Mutating a helical minibinder against a bacterial substrate-binding protein

The target was a bacterial transporter substrate-binding domain-containing protein, and the sequence used may represent just one domain of it.

Target sequence: YYSNKLQFIAPKATKDFKTDAAYLKGKVSGAQRATLAGTYLEDKLPETEAKLYDTQENAYLDLTSGRLDGMLADKYVQYEWLKSKDGSAYEFKGD

Starting minibinder, 94 residues: SNDEILEFLENLWRENAGYKEFLEAEYPSISAKEAVVAGAVYAREELRKEGLVEKVYKILDKREEDVSEEERELLRKYFEIFMKGARKFLKENQ

This is the structural model for those sequences.
Amino acid sequence: YYSNKLQFIAPKATKDFKTDAAYLKGKVSGAQRATLAGTYLEDKLPETEAKLYDTQENAYLDLTSGRLDGMLADKYVQYEWLKSKDGSAYEFKGD
Amino acid sequence: SNDEILEFLENLWRENAGYKEFLEAEYPSISAKEAVVAGAVYAREELRKEGLVEKVYKILDKREEDVSEEERELLRKYFEIFMKGARKFLKENQ
């Protein structure tokens, strides 16, 4: 049930980060390959520049190095990462 | 302060000639971490205009000891653009 809920995260400092196709056009959006999030970016958000990763950890590394504008994943996976030291500058975006 | 964050980042770049080492450092605040991300995003967008993103990213993935003298010039260019982005971010969020 919770694994069906996808949520974007992006930097806290990007206060106007939105999750609609118009905003994400031209943005670099990350997700893990072969997940619901990765499939969603490819199928439902073709306007974004999707970067797909073999592991969730590799997506987070690129996010924290500024290579992604935001990333999409299971809300519970994101929530656990946001509680970590590495996720302290990031937050959920959109609904 | 913004000047303190910018000076910290400049010193960190001076002490660590590699981007991986720069990112692994202990940062004094969330604002400093946010400035790093803003600088990196800004630099990506500026380098995209010149078609240099992929080339520079390969250099950024290297440890300091693996960066050639020629590659250091591109890394120095990246740092200059990065700091412009970080400075812009800090002014806008003051």

The site centred on the end of a target helix and the loop after it, where Ser65, Gly66, Arg67 and Asp69 offered backbone groups and charges of both signs. It also took in a less polar patch of the target around Pro11, Ala13, Ala89 and Tyr90, and a polar helical stretch carrying Lys85, Asp86 and Ser88. Below, target residues are always labelled as such, and all others belong to the binder.

Every effect reported here rests on a computed assessment of a predicted structure; nothing was measured. Each mutant was compared with its parent, meaning the best design up to that point.

1. The mutant p.Asp61His underperformed the starting design in silico. Asp61, on helix 4, had formed a salt bridge with target Arg67, and with histidine there the binder could not be placed reliably. Histidine is bulkier and mostly neutral, so loss of the charge pair was a likely cause.

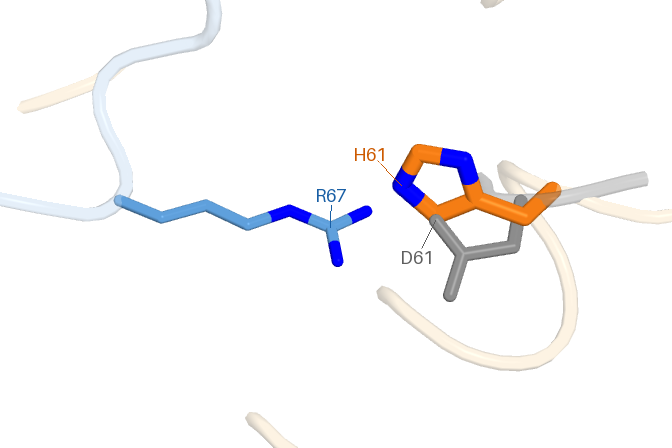
Close-up of p.Asp61His beside target Arg67, with the mutant laid onto the parent's pose, the old side chain in gray, the new one in orange and the target in blue. Dashes in these pictures mark polar contacts in a single prediction; the discussion ignores those that don't recur across predictions.

2. Combining p.Ile30Leu with p.Asp61Gln gave a mutant predicted to bind far worse. Ile30, on helix 3, had only grazed target Ser88, whereas Asp61 had paired with target Arg67. No dependable pose emerged. Glutamine can hydrogen bond but has no charge, which may explain part of the drop, although the effect of Leu30 could not be separated out.

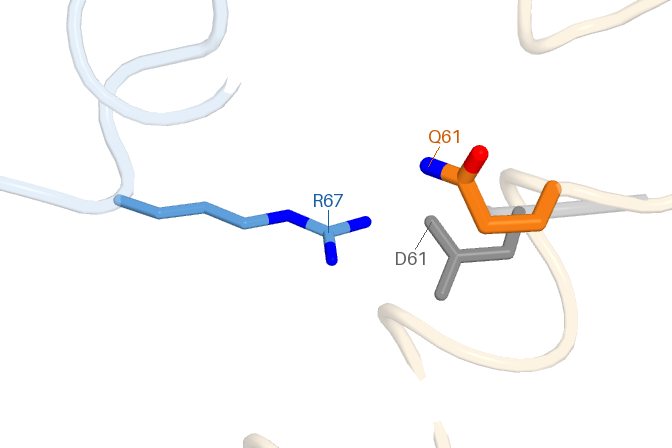
The p.Asp61Gln mutation near target Arg67, superimposed on the parent's pose.

3. With p.Leu23Phe and p.Tyr57Phe, the binder outperformed its parent in silico, and both mutations were carried forward. On helix 2, Phe23 rested against target Ser65 as leucine had. On helix 4, Phe57 kept tyrosine's contact with target Arg67 and added target Gly66, perhaps because a ring without the hydroxyl could settle closer to the loop. The gain came even though Tyr19 and Lys33 lost their hydrogen bonds to the backbones of target Ser65 and Lys85, respectively. Neither mutation could be credited alone.

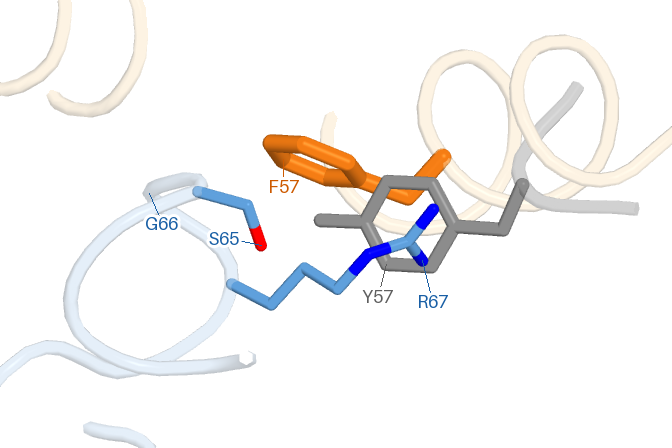
The p.Tyr57Phe mutation with target Ser65, Gly66 and Arg67.

4. The pair p.Val41Met and p.Arg44Asn underperformed by a wide margin in silico. In the parent's helix 3, Val41 lay against target Pro11 and Ala13, while Arg44 hydrogen bonded to the backbone of target Gly66 and formed a salt bridge with target Asp69. The mutant's placement was uncertain. Asparagine lacks arginine's reach and charge, and methionine may have been too long for valine's space.

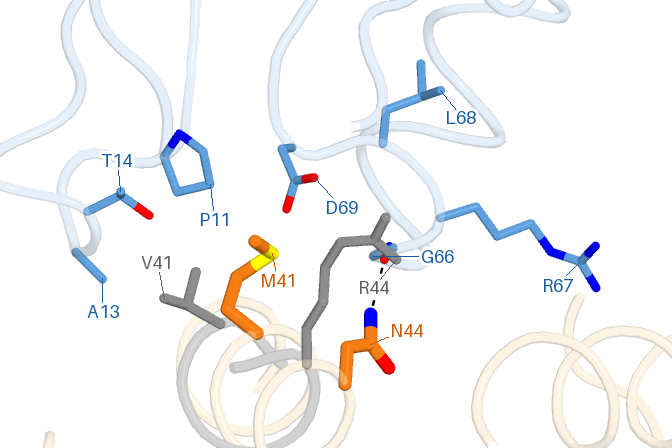
The p.Val41Met and p.Arg44Asn mutations among target Pro11, Ala13, Gly66 and Asp69.

5. A mutant carrying p.Phe57Met and p.Asp61Ser was predicted to bind worse. Met57 still leaned on target Arg67 but no longer on target Gly66, and Ser61 made a hydrogen bond to that arginine in place of the salt bridge. Losing the flat ring, the negative charge or both plausibly loosened helix 4's hold on the loop.

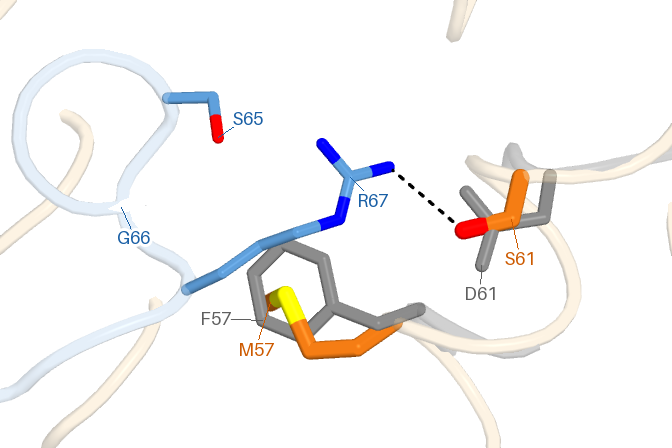
The p.Phe57Met and p.Asp61Ser mutations beside target Ser65, Gly66 and Arg67.

6. On its own, p.Phe23Glu underperformed in silico. Glutamate preserved the packing against target Ser65, added a hydrogen bond to it and formed a salt bridge with target Arg67, so the contacts alone did not explain the result. Possibly the new polar bonds did not repay the cost of partly burying a charge where an aromatic ring had been.

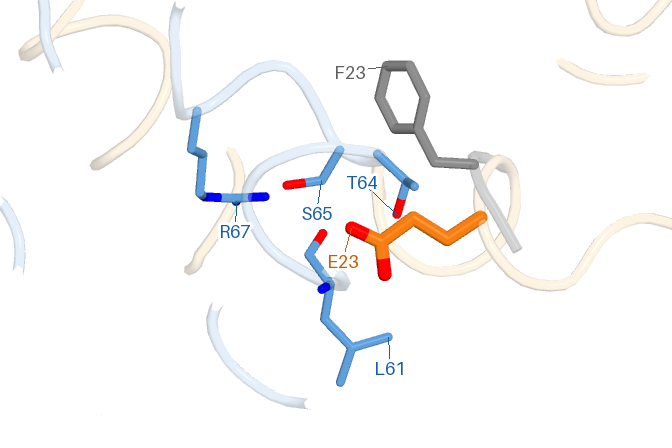
The p.Phe23Glu mutation with target Leu61, Thr64, Ser65 and Arg67.

7. Predicted binding was worse after p.Glu54Asp and p.Leu60Tyr, both on helix 4. Shortening residue 54 left a negative charge near target Glu49, so that potential repulsion remained. Leu60 had only brushed target Arg67, whereas tyrosine pressed against target Ser65 and Arg67 and hydrogen bonded to the serine. These added contacts gave no clear reason for the decline, which could have come from either mutation.

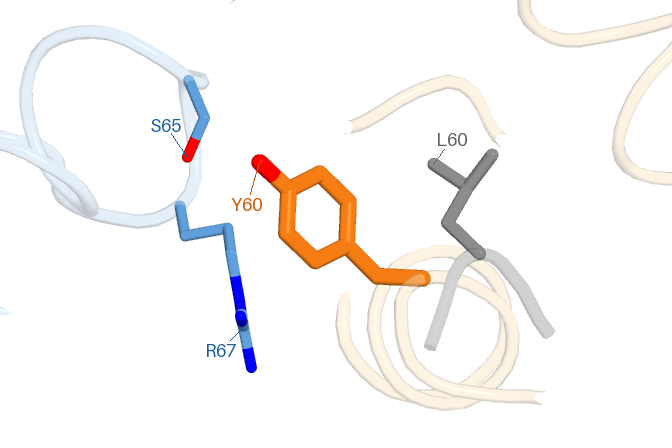
The p.Leu60Tyr mutation next to target Ser65 and Arg67.

8. The single mutant p.Ala38Ile was predicted to bind far worse. Ala38, on helix 3, had made only glancing contact with target Ala13, and the mutant had no trustworthy pose. A light contact need not mean spare room: the larger, branched isoleucine may have held the helix off the target or disturbed the binder's own packing.

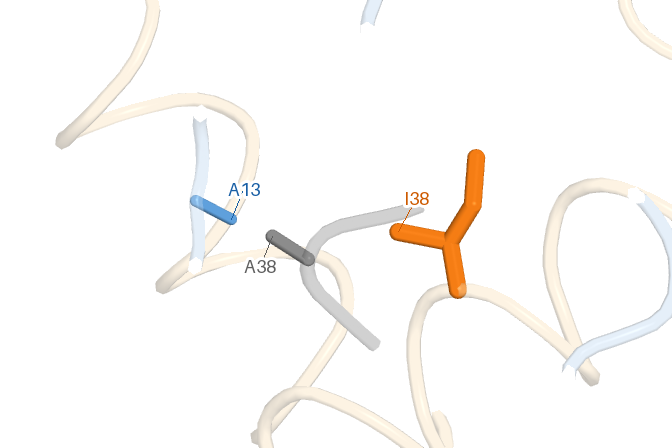
The p.Ala38Ile mutation near target Ala13, laid onto the parent's pose.

9. With p.Asp61Asn, the design underperformed its parent in silico. Asparagine still hydrogen bonded to target Arg67, but the salt bridge was gone. Because asparagine and aspartate are almost the same size and shape, this was fairly direct evidence that the charge itself mattered.

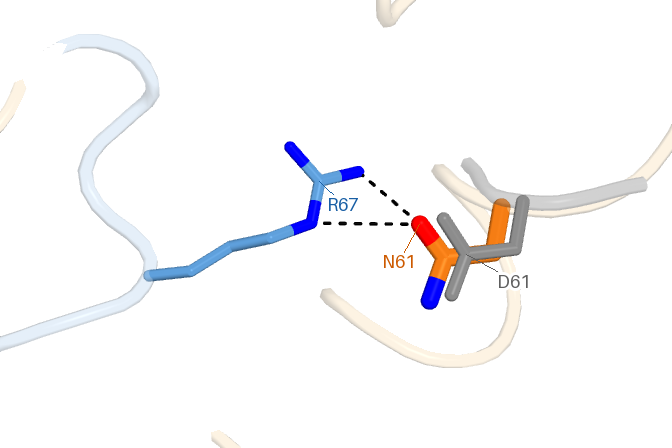
The p.Asp61Asn mutation facing target Arg67.

10. The mutant p.Leu60Met was predicted to bind better and became the parent. Methionine, like leucine, only skimmed target Arg67, so the contacts did not account for the gain. Its flexible, unbranched chain may simply have fitted more easily at the edge of the interface.

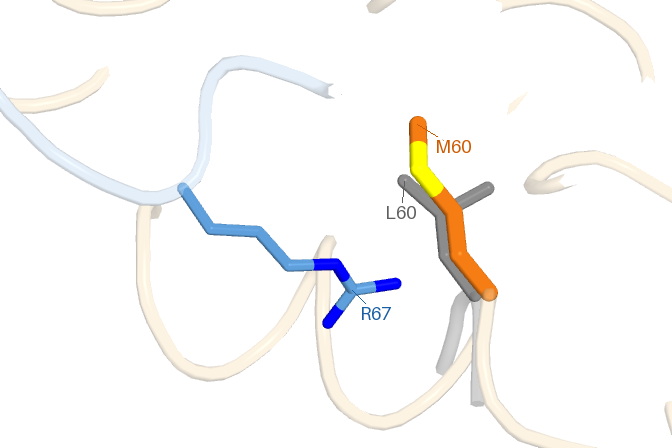
The p.Leu60Met mutation beside target Arg67.

11. Together, p.Lys33Arg and p.Met60Arg underperformed in silico. Lys33, on helix 3, had lightly touched target Thr64, Asp86 and Ser88. Arg33 engaged more closely, hydrogen bonding to the backbone of target Lys85 and forming a salt bridge with target Asp86. Arg60 bonded to the backbone of target Ser65 but brought a positive charge close to target Arg67. That repulsion may have outweighed the new bonds, though this pair alone could not show it.

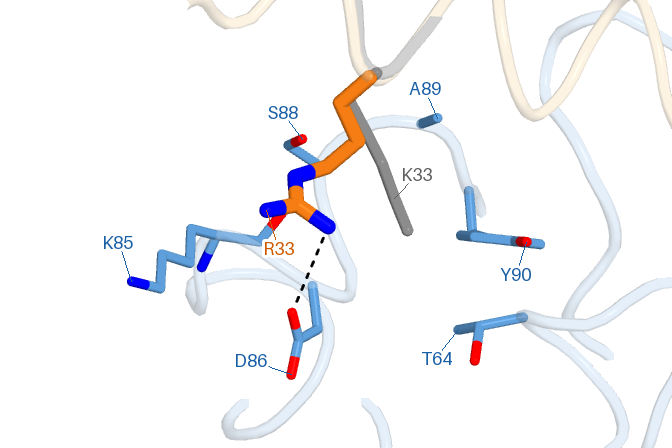
The p.Lys33Arg mutation among target Thr64, Lys85, Asp86 and Ser88.

12. The double mutant with p.Val41His and p.Arg44His was predicted to bind far worse. His41 kept contact with target Pro11, lost target Ala13, reached target Gly66, and hydrogen bonded to target Tyr90 and the backbones of target Leu63 and Leu68. His44 retained the bond to target Gly66 but not the salt bridge with target Asp69, and Phe57 lost its packing on that glycine. The missing charge pair and a polar ring in valine's place were both plausible causes.

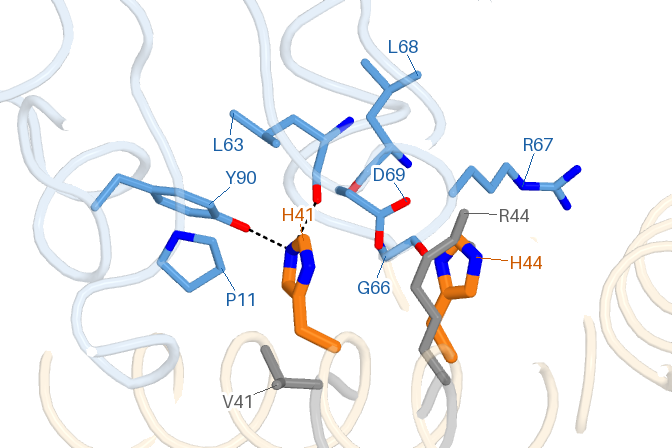
The p.Val41His and p.Arg44His mutations with target Pro11, Leu63, Gly66, Arg67, Leu68, Asp69 and Tyr90.

13. In silico, p.Val41Ile underperformed the parent. Valine's packing against target Pro11 and Ala13 gave way to faint contacts with target Pro11, Gly66 and Asp69. Elsewhere, Phe57 came off target Gly66, Arg48 moved away from target Lys27, Lys33 regained its bond to the backbone of target Lys85, and Phe89 met target Ala13. Such scattered changes suggested that one extra carbon was enough to shift how the binder sat.

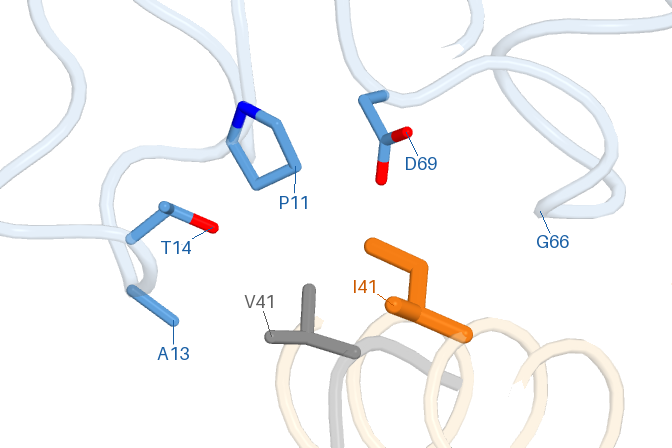
The p.Val41Ile mutation near target Pro11, Ala13, Thr14, Gly66 and Asp69.

14. Introducing p.Glu34Phe and p.Val41Trp on helix 3 made predicted binding far worse. Glu34 had scarcely reached target Ala89, while Val41 had sat against target Pro11 and Ala13. The mutant could not be positioned with any certainty. Tryptophan probably overfilled a space where even isoleucine had fared poorly, although Phe34 may have contributed.

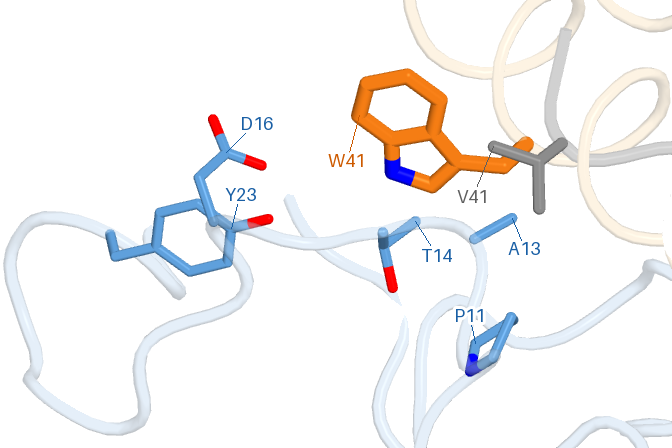
The p.Val41Trp mutation with target Pro11, Ala13, Thr14, Asp16 and Tyr23.

15. The p.Asp61Glu mutant was predicted to bind worse. Glutamate kept the salt bridge with target Arg67, so no lost contact explained the result. Charge was apparently not sufficient here: the shorter aspartate may have placed its carboxylate at a better distance, with less flexibility to give up.

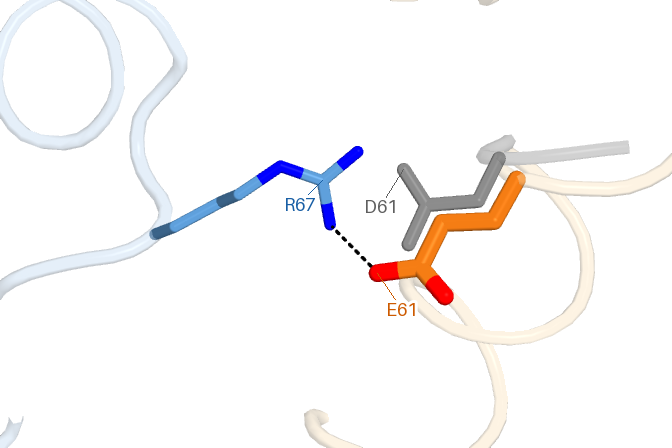
The p.Asp61Glu mutation opposite target Arg67.

16. A mutant with p.Val37Leu and p.Asp61Pro underperformed heavily in silico. Val37, on helix 3, had nestled against target Pro11, Ala89 and Tyr90, and Asp61 had paired with target Arg67. No reliable complex was obtained. Proline removed that charge and tends to disrupt helices, while leucine may have crowded the nonpolar patch, so this said little about position 37 alone.

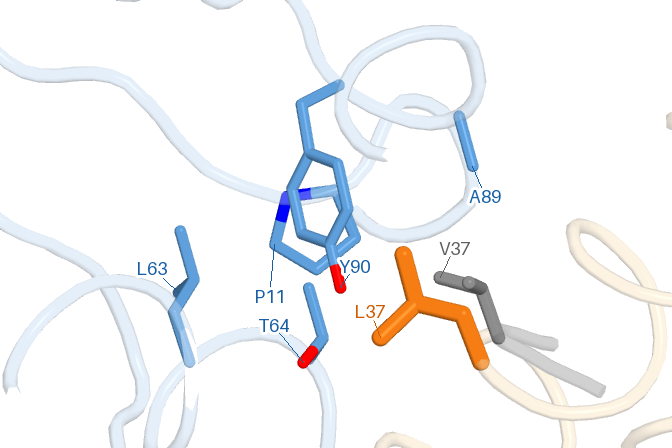
The p.Val37Leu mutation among target Pro11, Leu63, Thr64, Ala89 and Tyr90.

17. The combination of p.Phe23Tyr and p.Glu24Asp on helix 2 was predicted to bind about as well as the parent, and was not kept. Tyr23 lay against target Ser65 just as phenylalanine had, while Asp24 lost glutamate's contact with target Leu61. Unless the two effects cancelled, the extra hydroxyl was tolerated and the contact from position 24 was dispensable.

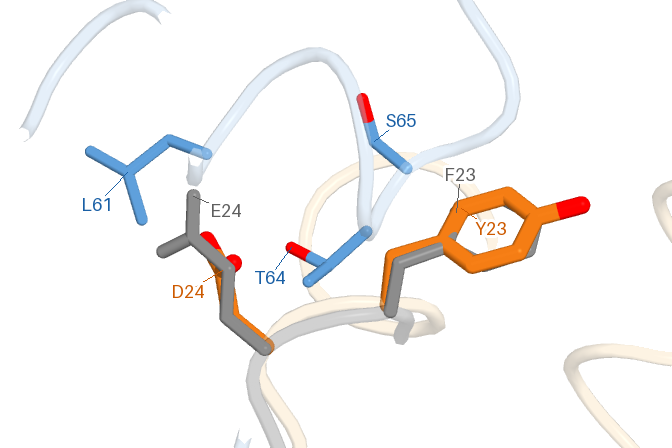
The p.Phe23Tyr and p.Glu24Asp mutations beside target Leu61, Thr64 and Ser65.

18. Made alone, p.Met60Arg underperformed in silico. As in mutant 11, methionine's light touch on target Arg67 was replaced by a nearby like charge, along with a hydrogen bond to the backbone of target Ser65. This supported repulsion as the explanation and showed that Arg60 could cause a decline without Arg33.

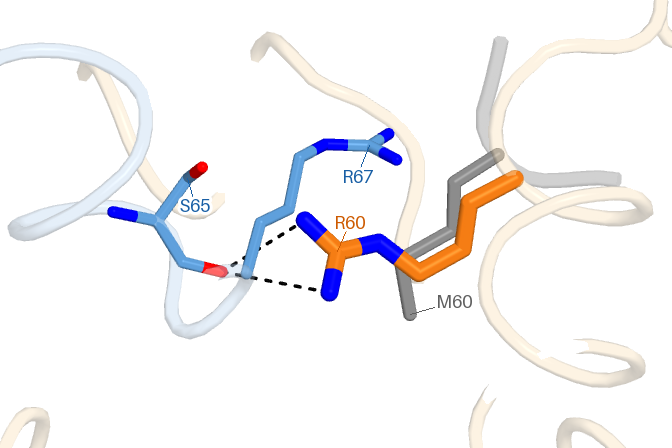
The p.Met60Arg mutation with target Ser65 and Arg67.

19. The mutant carrying p.Tyr19Gly and p.Lys33Asn outperformed the parent in silico, and both mutations were kept. Loop residue 19 had no persistent target contact in either design. Asn33 lightly touched target Lys85, Asp86, Ser88 and Ala89, much as lysine had grazed target Thr64, Asp86 and Ser88. The contacts left the gain unexplained. Glycine may have relaxed the loop, or a neutral residue may have suited the neighbourhood of target Lys85, but neither mutation was tested alone.

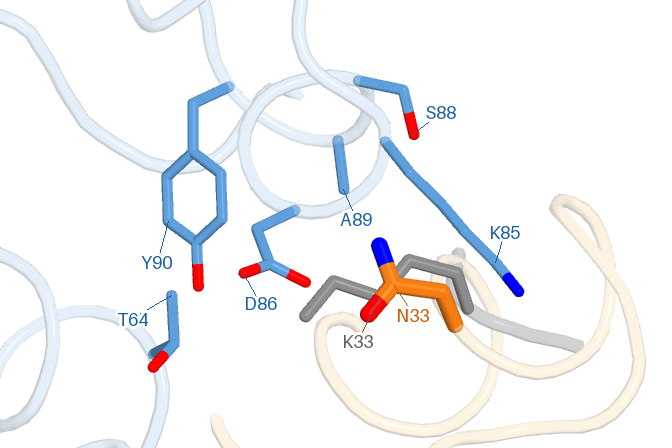
The p.Lys33Asn mutation near target Lys85, Asp86, Ser88 and Ala89.

The best design overall was mutant 19, which carried p.Tyr19Gly, p.Leu23Phe, p.Lys33Asn, p.Tyr57Phe and p.Leu60Met. It was predicted to bind far better than the starting design, and its interface was modelled with confidence.

Final sequence: SNDEILEFLENLWRENAGGKEFFEAEYPSISANEAVVAGAVYAREELRKEGLVEKVFKIMDKREEDVSEEERELLRKYFEIFMKGARKFLKENQ

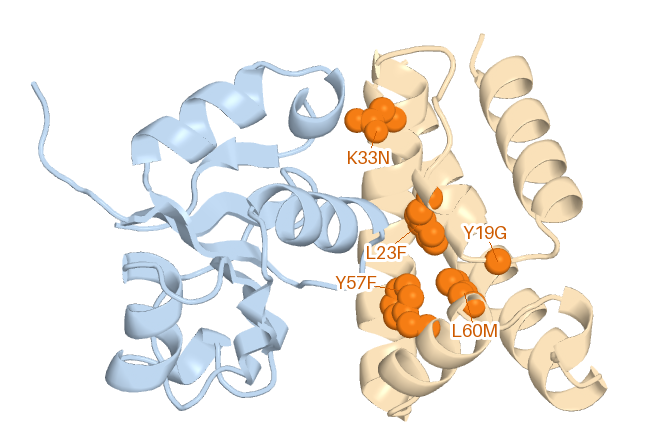
The whole final complex, with the target in pale blue, the binder in pale orange and the side chains that differ from the start as orange spheres.

For this target, the predictions favored a binder that met the loop from target Gly66 to Asp69 with complementary charges and aromatic packing. Aspartate at 61, opposite target Arg67, did better than histidine, asparagine and even glutamate. Arg44 reached both the backbone of target Gly66 and the charge of target Asp69, which Arg48 also paired with, although Arg44 was only ever changed together with Val41. The preferred packing came from Phe57 over target Gly66 and Arg67, and an aromatic ring at 23 against target Ser65.

Facing target Pro11, Ala13, Ala89 and Tyr90, the predictions favored small nonpolar side chains on helix 3: valine at 41, alanine at 38 and, on weaker evidence, valine at 37. At the margins they favored methionine at 60, and Gly19 with Asn33 as a pair. They argued against extra bulk at 38 or 41, a positive charge beside target Arg67, and giving up the salt bridges at 44 or 61. They also argued against trading nonpolar side chains for extra hydrogen bonds, since several mutants that did so were predicted to bind worse.